# Fitting a minibinder to a DinB-like protein

A protein surface that mixes oily and charged groups poses an awkward chemical problem. A binder has to cover the hydrophobic side chains while offering something to the polar groups it takes out of water. The site on this DinB-like domain-containing protein from Bacillaceae was such a mixture, with aromatic and aliphatic residues among arginines and lysines, many of them in loops.

The target sequence: MYYEQTYKAREKLLELLDGISEEQLHQKHENLWTVSQNVEHLYLIENKITNGLRKAIEVKNEVEEKELNLAKMLSNRTYKVEAPEDITPSEHPYTKAELVDLLEQSRNNLNTFIQEVDEEALHKYGFNHRWIGDLSAQQWVQLVGFHERRHIDQINETLNHTVQ

The starting minibinder, 65 residues long: QPPFTPEQEDFAAVAYQALNARNRGEDYSDLRRKIRELAPQFSDAERRRIAAFAKANAGGIPYNF

The two are predicted to dock like this:
């Protein structure tokens, strides 16, 4: 199954959120995003990816699906780049319930897209990742999961900073 | 080292993709053409810095995208 890691990453994220307080969501440290900001970012980027994929299917943007080690590529933390404005989290003081609702909304958007599109089309169409190059729709869905795991690591970093 | 400007990041991303495509033995003609189009905007020093960045990070992607 192509998307097992994407679904498992979301399960892990929701378990993590269930185990923290509203206060922990918004605790700020130095140059770190808050937990809330990491979660908002994940909501924003999942929707951006899904909308980009809908457009790619609509315009029939063909890509060459190359064999890539996305897990290895997404695990690299050598150089930090700032997120584009449209996926940069806000300072809004979301509650835990609101964040969980946002994550459900973006995941439902993604799942609806996957259900609407033939498996063959998921391999044929896609769009360009700024750093990786062209990715098929199925590769973009896998990327959502590996990217989410990286942000789970960032959330754990923020939480461990408070324990010190 | 100062952070890249948005224009420098665009060039760095193209250079990075081209290097990785070359390392995989893939055709990167379109990426090389785009490098030629973007390169005149940058000094020799900027180009060298961006090339060094691409080489140092080959095989991974930047954190926090």

Every structure and binding outcome described here came from computational prediction, with nothing measured at the bench. In each round, mutations were made in the best design so far, called the reference, and the variant was compared with it.

## The first helix and tail position 63

Round 1 introduced D10E+A13S+Y63F, which was predicted to diminish binding. It lengthened an acid and added a hydroxyl in the binder's first helix, and removed a hydroxyl from the C-terminal tail. Neither the start nor the variant could be placed reliably on the target, so contacts offered no explanation.

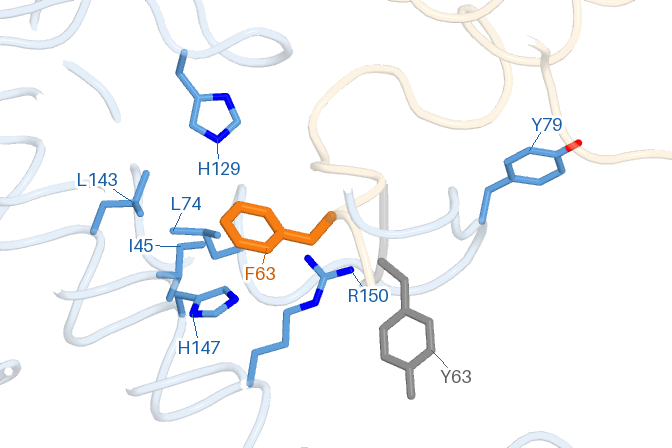
Y63F, with the old side chain in gray, the new one in orange, and target residues including L74, Y79, H129 and R150 in blue. These views use one predicted model apiece and draw its polar contacts as dashes; the description keeps to bonds found in a majority of the models.

In round 2, E9T left predicted binding about the same. Trading a first-helix acid for a short, neutral side chain left the binder's position just as uncertain, and the starting design remained the reference.

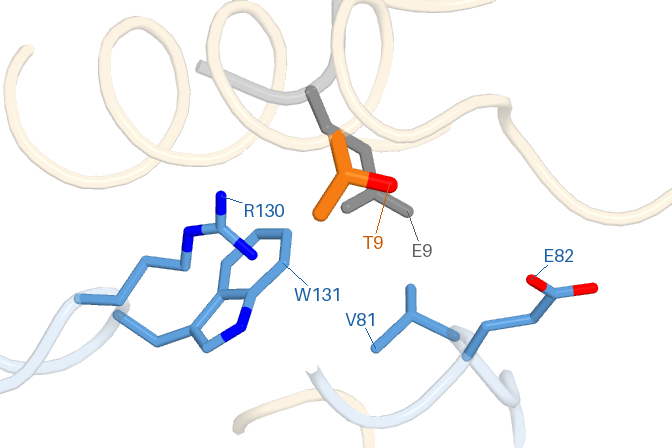
E9T with target residues V81, E82, R130 and W131.

Round 3 tried Y63S, and the prediction was a boost in binding. The binder now took up a well-defined position, with the backbone of its S63 hydrogen-bonded to target R150. Serine may have helped the tail settle against the target, though a backbone contact said little about which side chain belonged there. Y63S was carried forward.

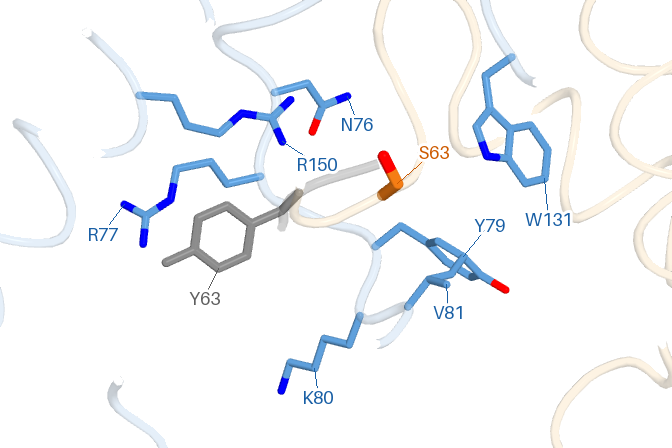
Y63S among target residues including Y79, K80, V81 and R150.

F4Y+D10L, in round 4, was predicted to diminish binding. Binder F4, in the N-terminal loop, had made no lasting contact, whereas D10 had formed a salt bridge with target R130. Leucine could not supply that charge, a plausible reason why the variant lacked a reliable placement, although the two mutations were not separated.

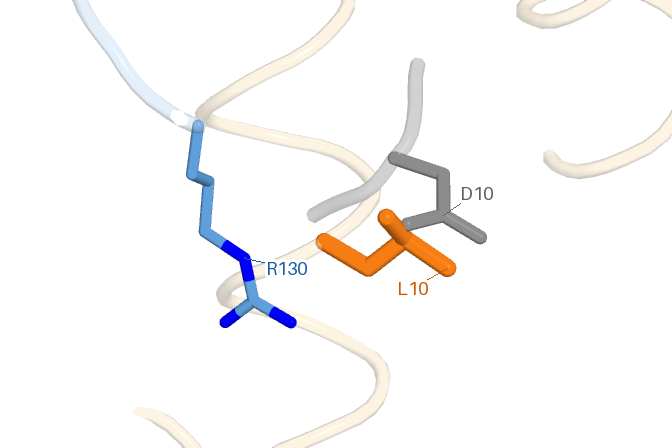
D10L beside target R130.

## Around target W131

Round 5 brought Y16V, which was predicted to boost binding and was kept. Both side chains at this first-helix position rested against target W131, and the differences appeared elsewhere. Binder A56 gained contact with target Y79, while binder P62 met target V81 and binder S63 formed a backbone-to-backbone hydrogen bond with that same valine. Binder F65 lost its contacts with target P84 and R150. The smaller side chain perhaps let the third helix and tail seat differently.

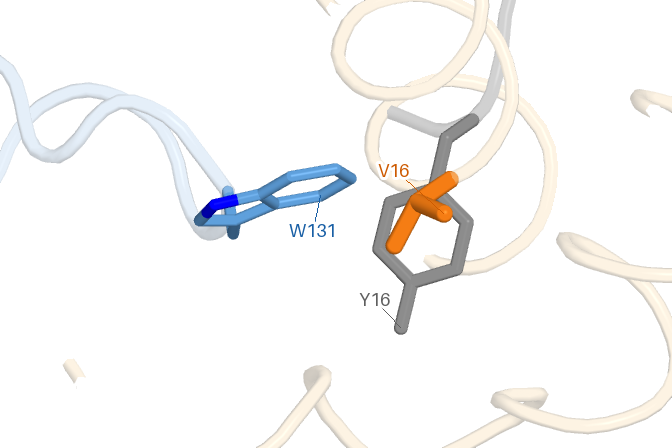
Y16V beside target W131.

With A13F+I61F in round 6, predicted binding diminished sharply. Binder A13 had sat against target R130 and W131. In the tail, I61 had nestled among target M73, L74, W131 and I132, pairing its backbone with that of M73. Either new ring could have crowded these spaces, and no dependable bound arrangement emerged.

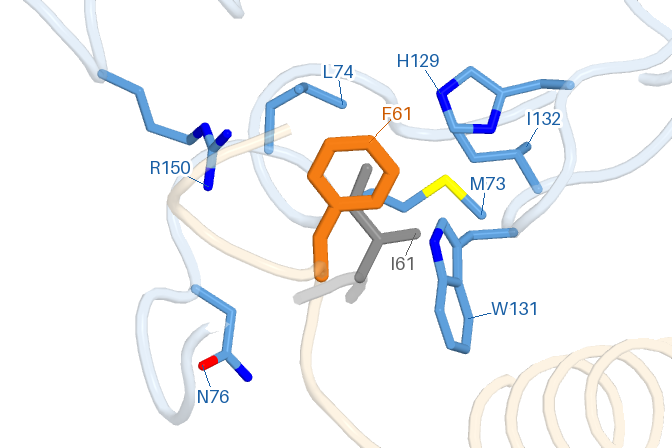
I61F with target residues including M73, L74, W131 and I132.

Round 7 combined Q17M+E26S and was predicted to diminish binding greatly. Binder Q17 had hydrogen-bonded to the backbone of target R130 while lying against W131 and I132. Binder E26, in the loop after the first helix, had formed a salt bridge with target K66. The mutations removed both the amide and the charge, and either loss might explain why the binder's placement became uncertain.

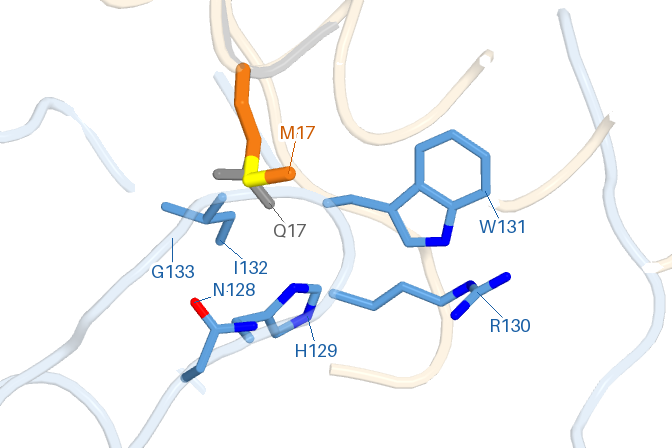
Q17M, with the variant laid onto the earlier design's pose, near target residues N128 through G133.

Round 8 paired A13Y+N64Q, for a large predicted loss of binding and no trustworthy placement. The binder's N64 had only grazed the target, including H41, V81 and A83. Forcing tyrosine into alanine's space beside target R130 and W131 seemed the likelier cause, but this was not isolated.

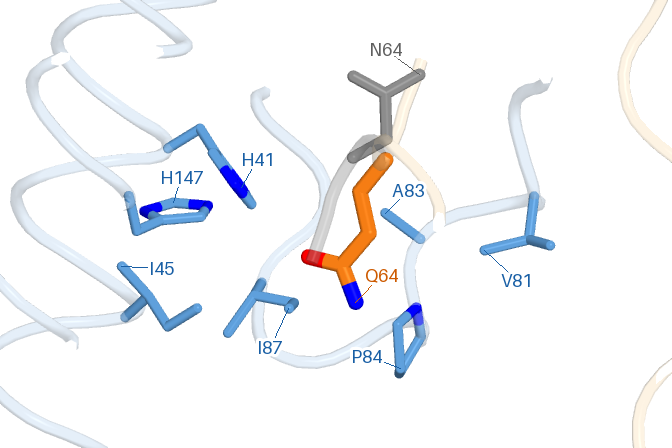
N64Q with target residues including H41, V81, A83 and P84.

## The tail and the helices beside it

In round 9, N64M+F65R was predicted to boost binding. Where asparagine had made only glancing contact, binder M64 lay against target A83, P84 and I87, a nonpolar patch suited to methionine's flexible chain. Binder F65 had lacked a steady partner, but R65 touched target K80 and made backbone hydrogen bonds to target W33 and V81. The backbone of binder I61 also gained a hydrogen bond to target R150. Both mutations entered the reference, with their separate contributions unknown.

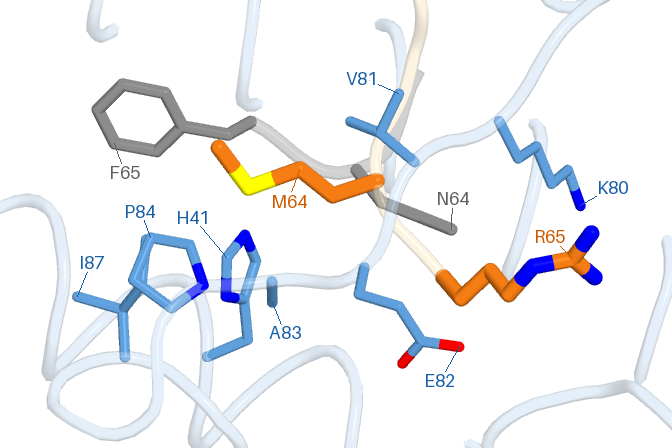
N64M+F65R with target residues including K80, V81, A83, P84 and I87.

F11L+G60S+I61V followed in round 10 and boosted predicted binding. Binder position 11 stayed out of steady contact, and S60, like the glycine before it, only brushed the target. Binder V61 kept isoleucine's contacts and added packing against target M73. Elsewhere, target R130 gained a hydrogen bond from the backbone of binder P6 but lost its packing with binder E9, and binder R65 settled against target W33. Valine may have fitted more neatly, but the credit belonged to the trio, and all were kept.

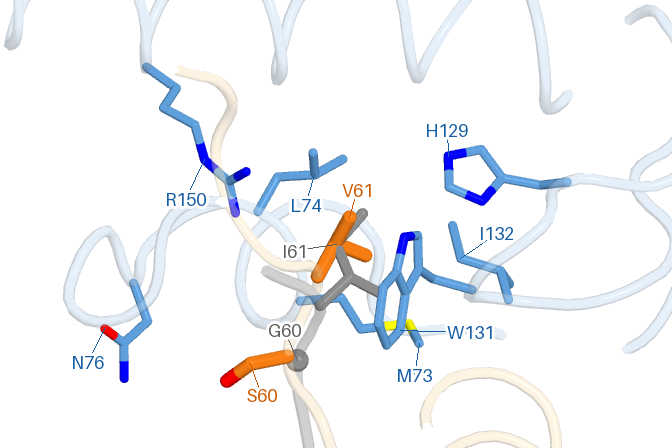
I61V and G60S with target residues including M73, L74, N76 and W131.

Round 11 tested E9I+Q17V+F53R, which was expected to diminish binding severely. Binder I9 could not keep glutamate's salt bridge to target R130, and binder V17 could not hydrogen-bond to that arginine's backbone. On the third helix, R53 still touched target Y79 and reached the backbone of target K80, but lost phenylalanine's contact with target W131. The binder's D10 salt bridge also disappeared. New hydrogen bonds from binder N20 and R24 to the target backbone apparently did not compensate.

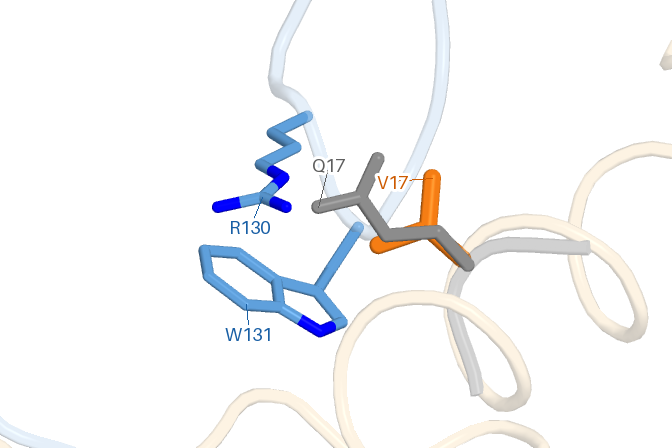
Q17V beside target R130 and W131, with the old binder laid onto the new pose.

S63W, in round 12, made little difference to predicted binding and was not kept. Tryptophan preserved serine's backbone pairing with target Y79 and V81 and added contacts with target R77 and Q154, while binder P6 lost its hydrogen bond. Position 63 evidently had room for a large ring in this reference, so small size alone could not account for serine's earlier benefit.

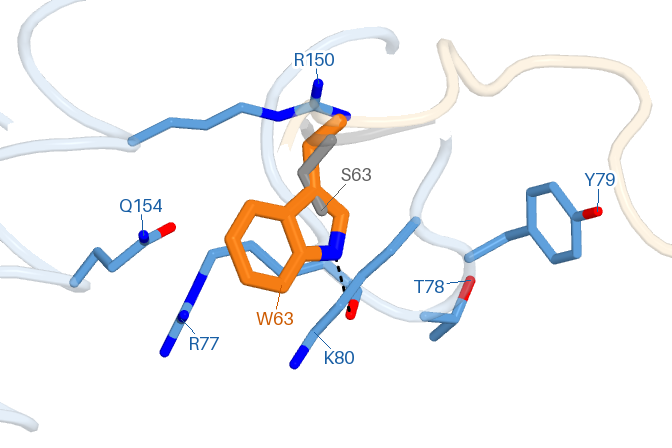
S63W with target residues including R77, Y79, K80, R150 and Q154.

Round 13 made Q17G+S60A, and binding was predicted to diminish steeply, leaving no clear bound position. Binder S60 had merely skimmed target M73 and N76. Glycine at 17, however, gave up the hydrogen bond to target R130 and the packing against W131 and I132, and it may also have loosened the helix, making it the stronger suspect.

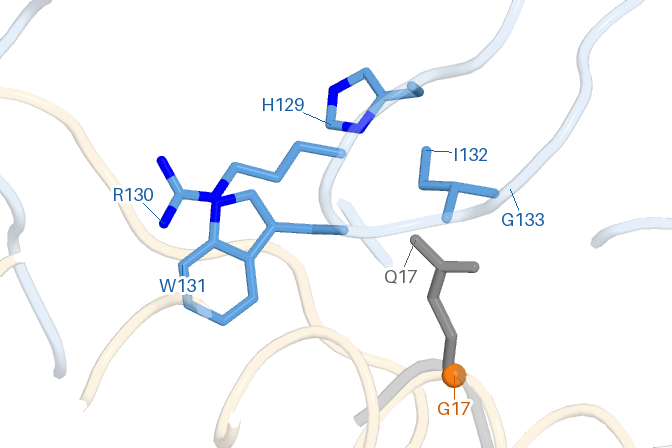
Q17G with target residues H129 through G133.

## The faces of the first and third helices

Round 14 introduced A15I+K55R, which was predicted to boost binding and joined the reference. Neither binder position, in the first and third helices respectively, had steady target contact before or after. Binder V61 gained contact with target H129, which hinted at an indirect effect, but the contacts did not really explain the gain.

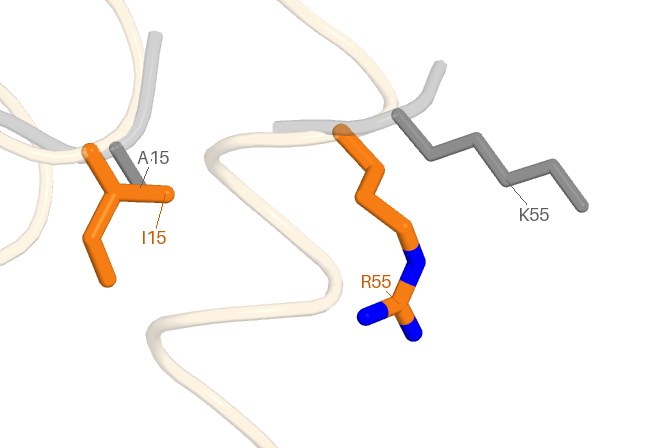
A15I+K55R, with no target residue close enough to be drawn.

For A13I+E26I+F53I in round 15, the prediction was greatly diminished binding. The mutations added bulk beside target R130 and W131, removed the acid paired with target K66, and took away the ring lying against target Y79 and W131. Any of these could have contributed, and the variant could not be placed with confidence.

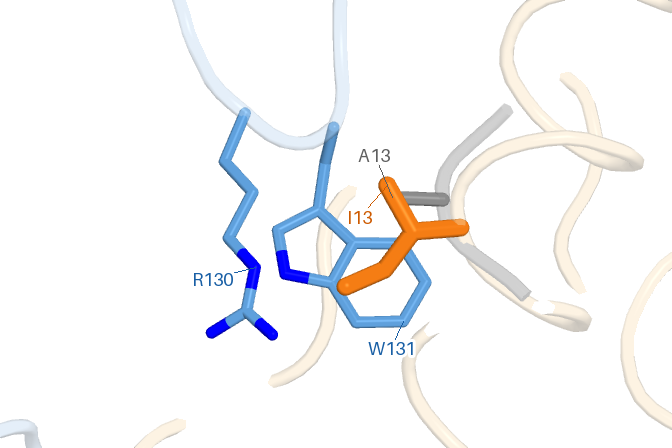
A13I beside target R130 and W131.

Predicted binding held about level with A51E in round 16. Neither side chain at this third-helix position engaged the target, which probably explained the tolerance for a new charge. Binder R24 lost its contact with target L68, and the reference kept alanine.

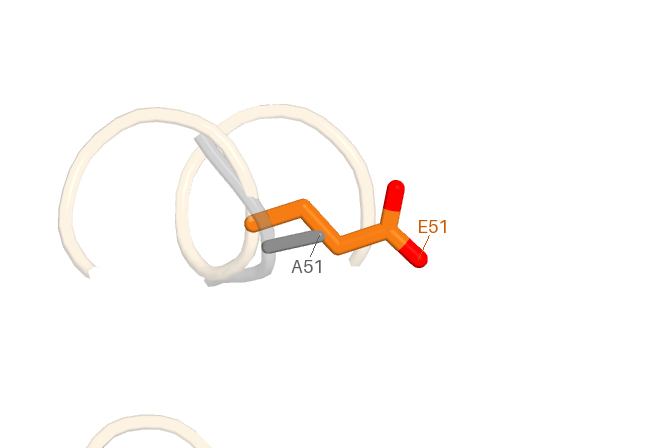
A51E, with no target residue near enough to appear.

Round 17 tried Q17M+A56E, which diminished predicted binding by a wide margin. Binder M17 still touched target R130 and W131 but lacked glutamine's hydrogen bond and its reach to target I132 and G133. Binder E56 lost alanine's contact with target Y79, and the binder's E9 salt bridge broke. As in round 11, binder N20 and R24 found the target backbone, suggesting that the first helix had slipped into a less favorable position.

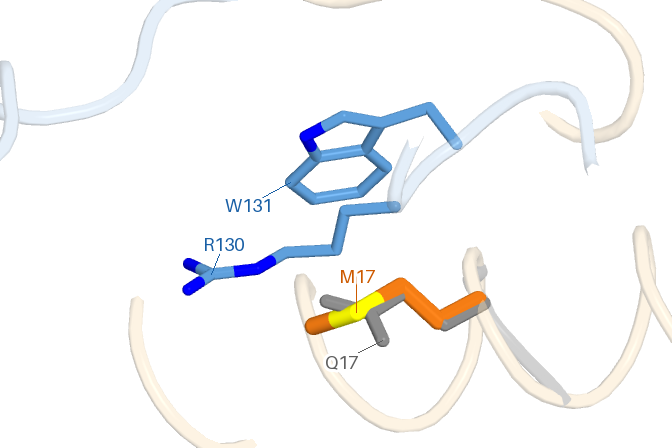
Q17M beside target R130 and W131, with the old binder laid onto the new pose.

## The pocket beside target M73 and L74

In round 18, V61L was predicted to diminish binding strongly. Leucine kept valine's backbone hydrogen bonds and touched the same target residues: M73, L74, H129, W131 and I132. Elsewhere, binder Q17 lost contact with target G133, and target Y79 exchanged binder A56 for P62. These modest shifts hardly explained so large an effect. Since isoleucine had also been accommodated, the pocket may have preferred a hydrophobic side chain that branched next to the backbone.

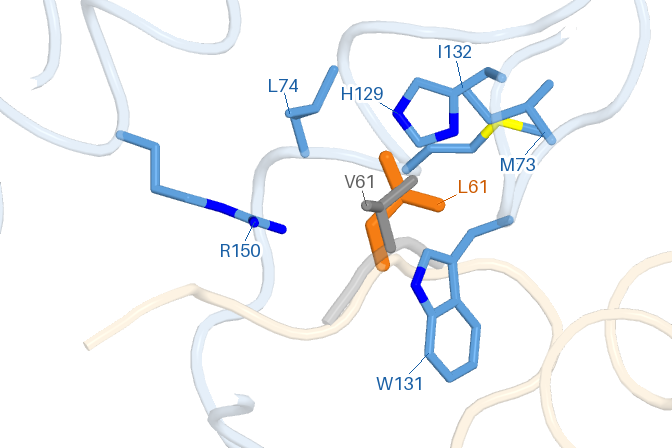
V61L among target M73, L74, H129, W131, I132 and R150.

Round 19 combined P6D+A13G+V61S, and predicted binding diminished. Binder D6 lost proline's backbone hydrogen bond to target R130, and binder G13 scarcely reached target R130 and W131. Binder S61 retained its backbone hydrogen bonds but packed only against target I132. Thinner nonpolar contact was a plausible cause, with no single mutation isolated, and the reference stood.

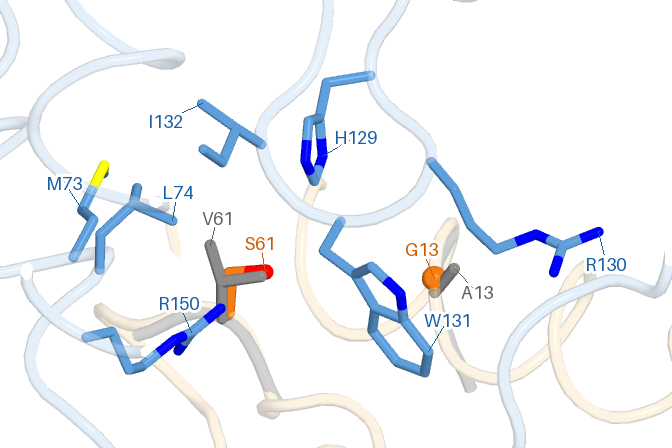
V61S and A13G with target residues including M73, L74, R130, W131 and I132.

## What this target wants from a binder

The best design was the reference from round 14, carrying F11L+A15I+Y16V+K55R+G60S+I61V+Y63S+N64M+F65R. It was predicted to bind far better than the start, with a confidently modelled interface.

Its sequence: QPPFTPEQEDLAAVIVQALNARNRGEDYSDLRRKIRELAPQFSDAERRRIAAFARANAGSVPSMR

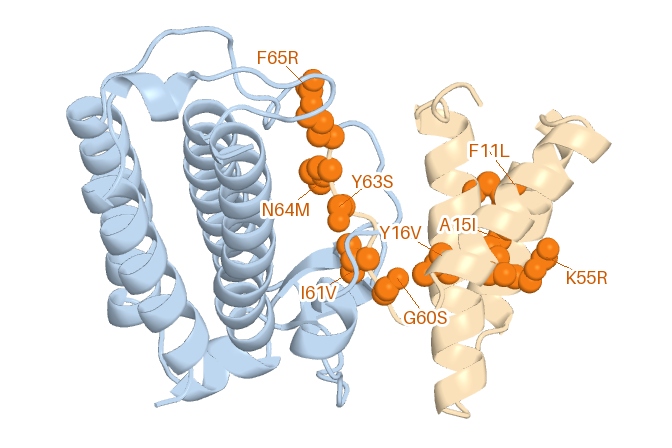
The whole final complex, with the target in pale blue, the binder in pale orange and side chains that differ from the start as orange spheres.

The predictions favored a first helix fitted around target R130 and W131. On the binder, that meant acids at 9 and 10 to pair with the arginine, alanine at 13, valine over tyrosine at 16, and glutamine at 17 to reach the target backbone. Binder F53 and A56 provided nonpolar cover for target Y79, and binder E26 paired with target K66. Apart from valine at 16, these preferences rested on contacts and combined mutations, so they were less certain individually.

In the binder's tail, the predictions favored a compact, beta-branched hydrophobic residue at 61, serine at 63 (with tryptophan tolerated), and methionine at 64 together with arginine at 65. Much of this attachment ran through the tail's backbone, which hydrogen-bonded to target M73, Y79, V81 and R150.

The designs they disfavored were those that replaced the binder's alanine at 13, removed its amide at 17, dropped its acid at 10 or 26, or put leucine, phenylalanine or serine at 61.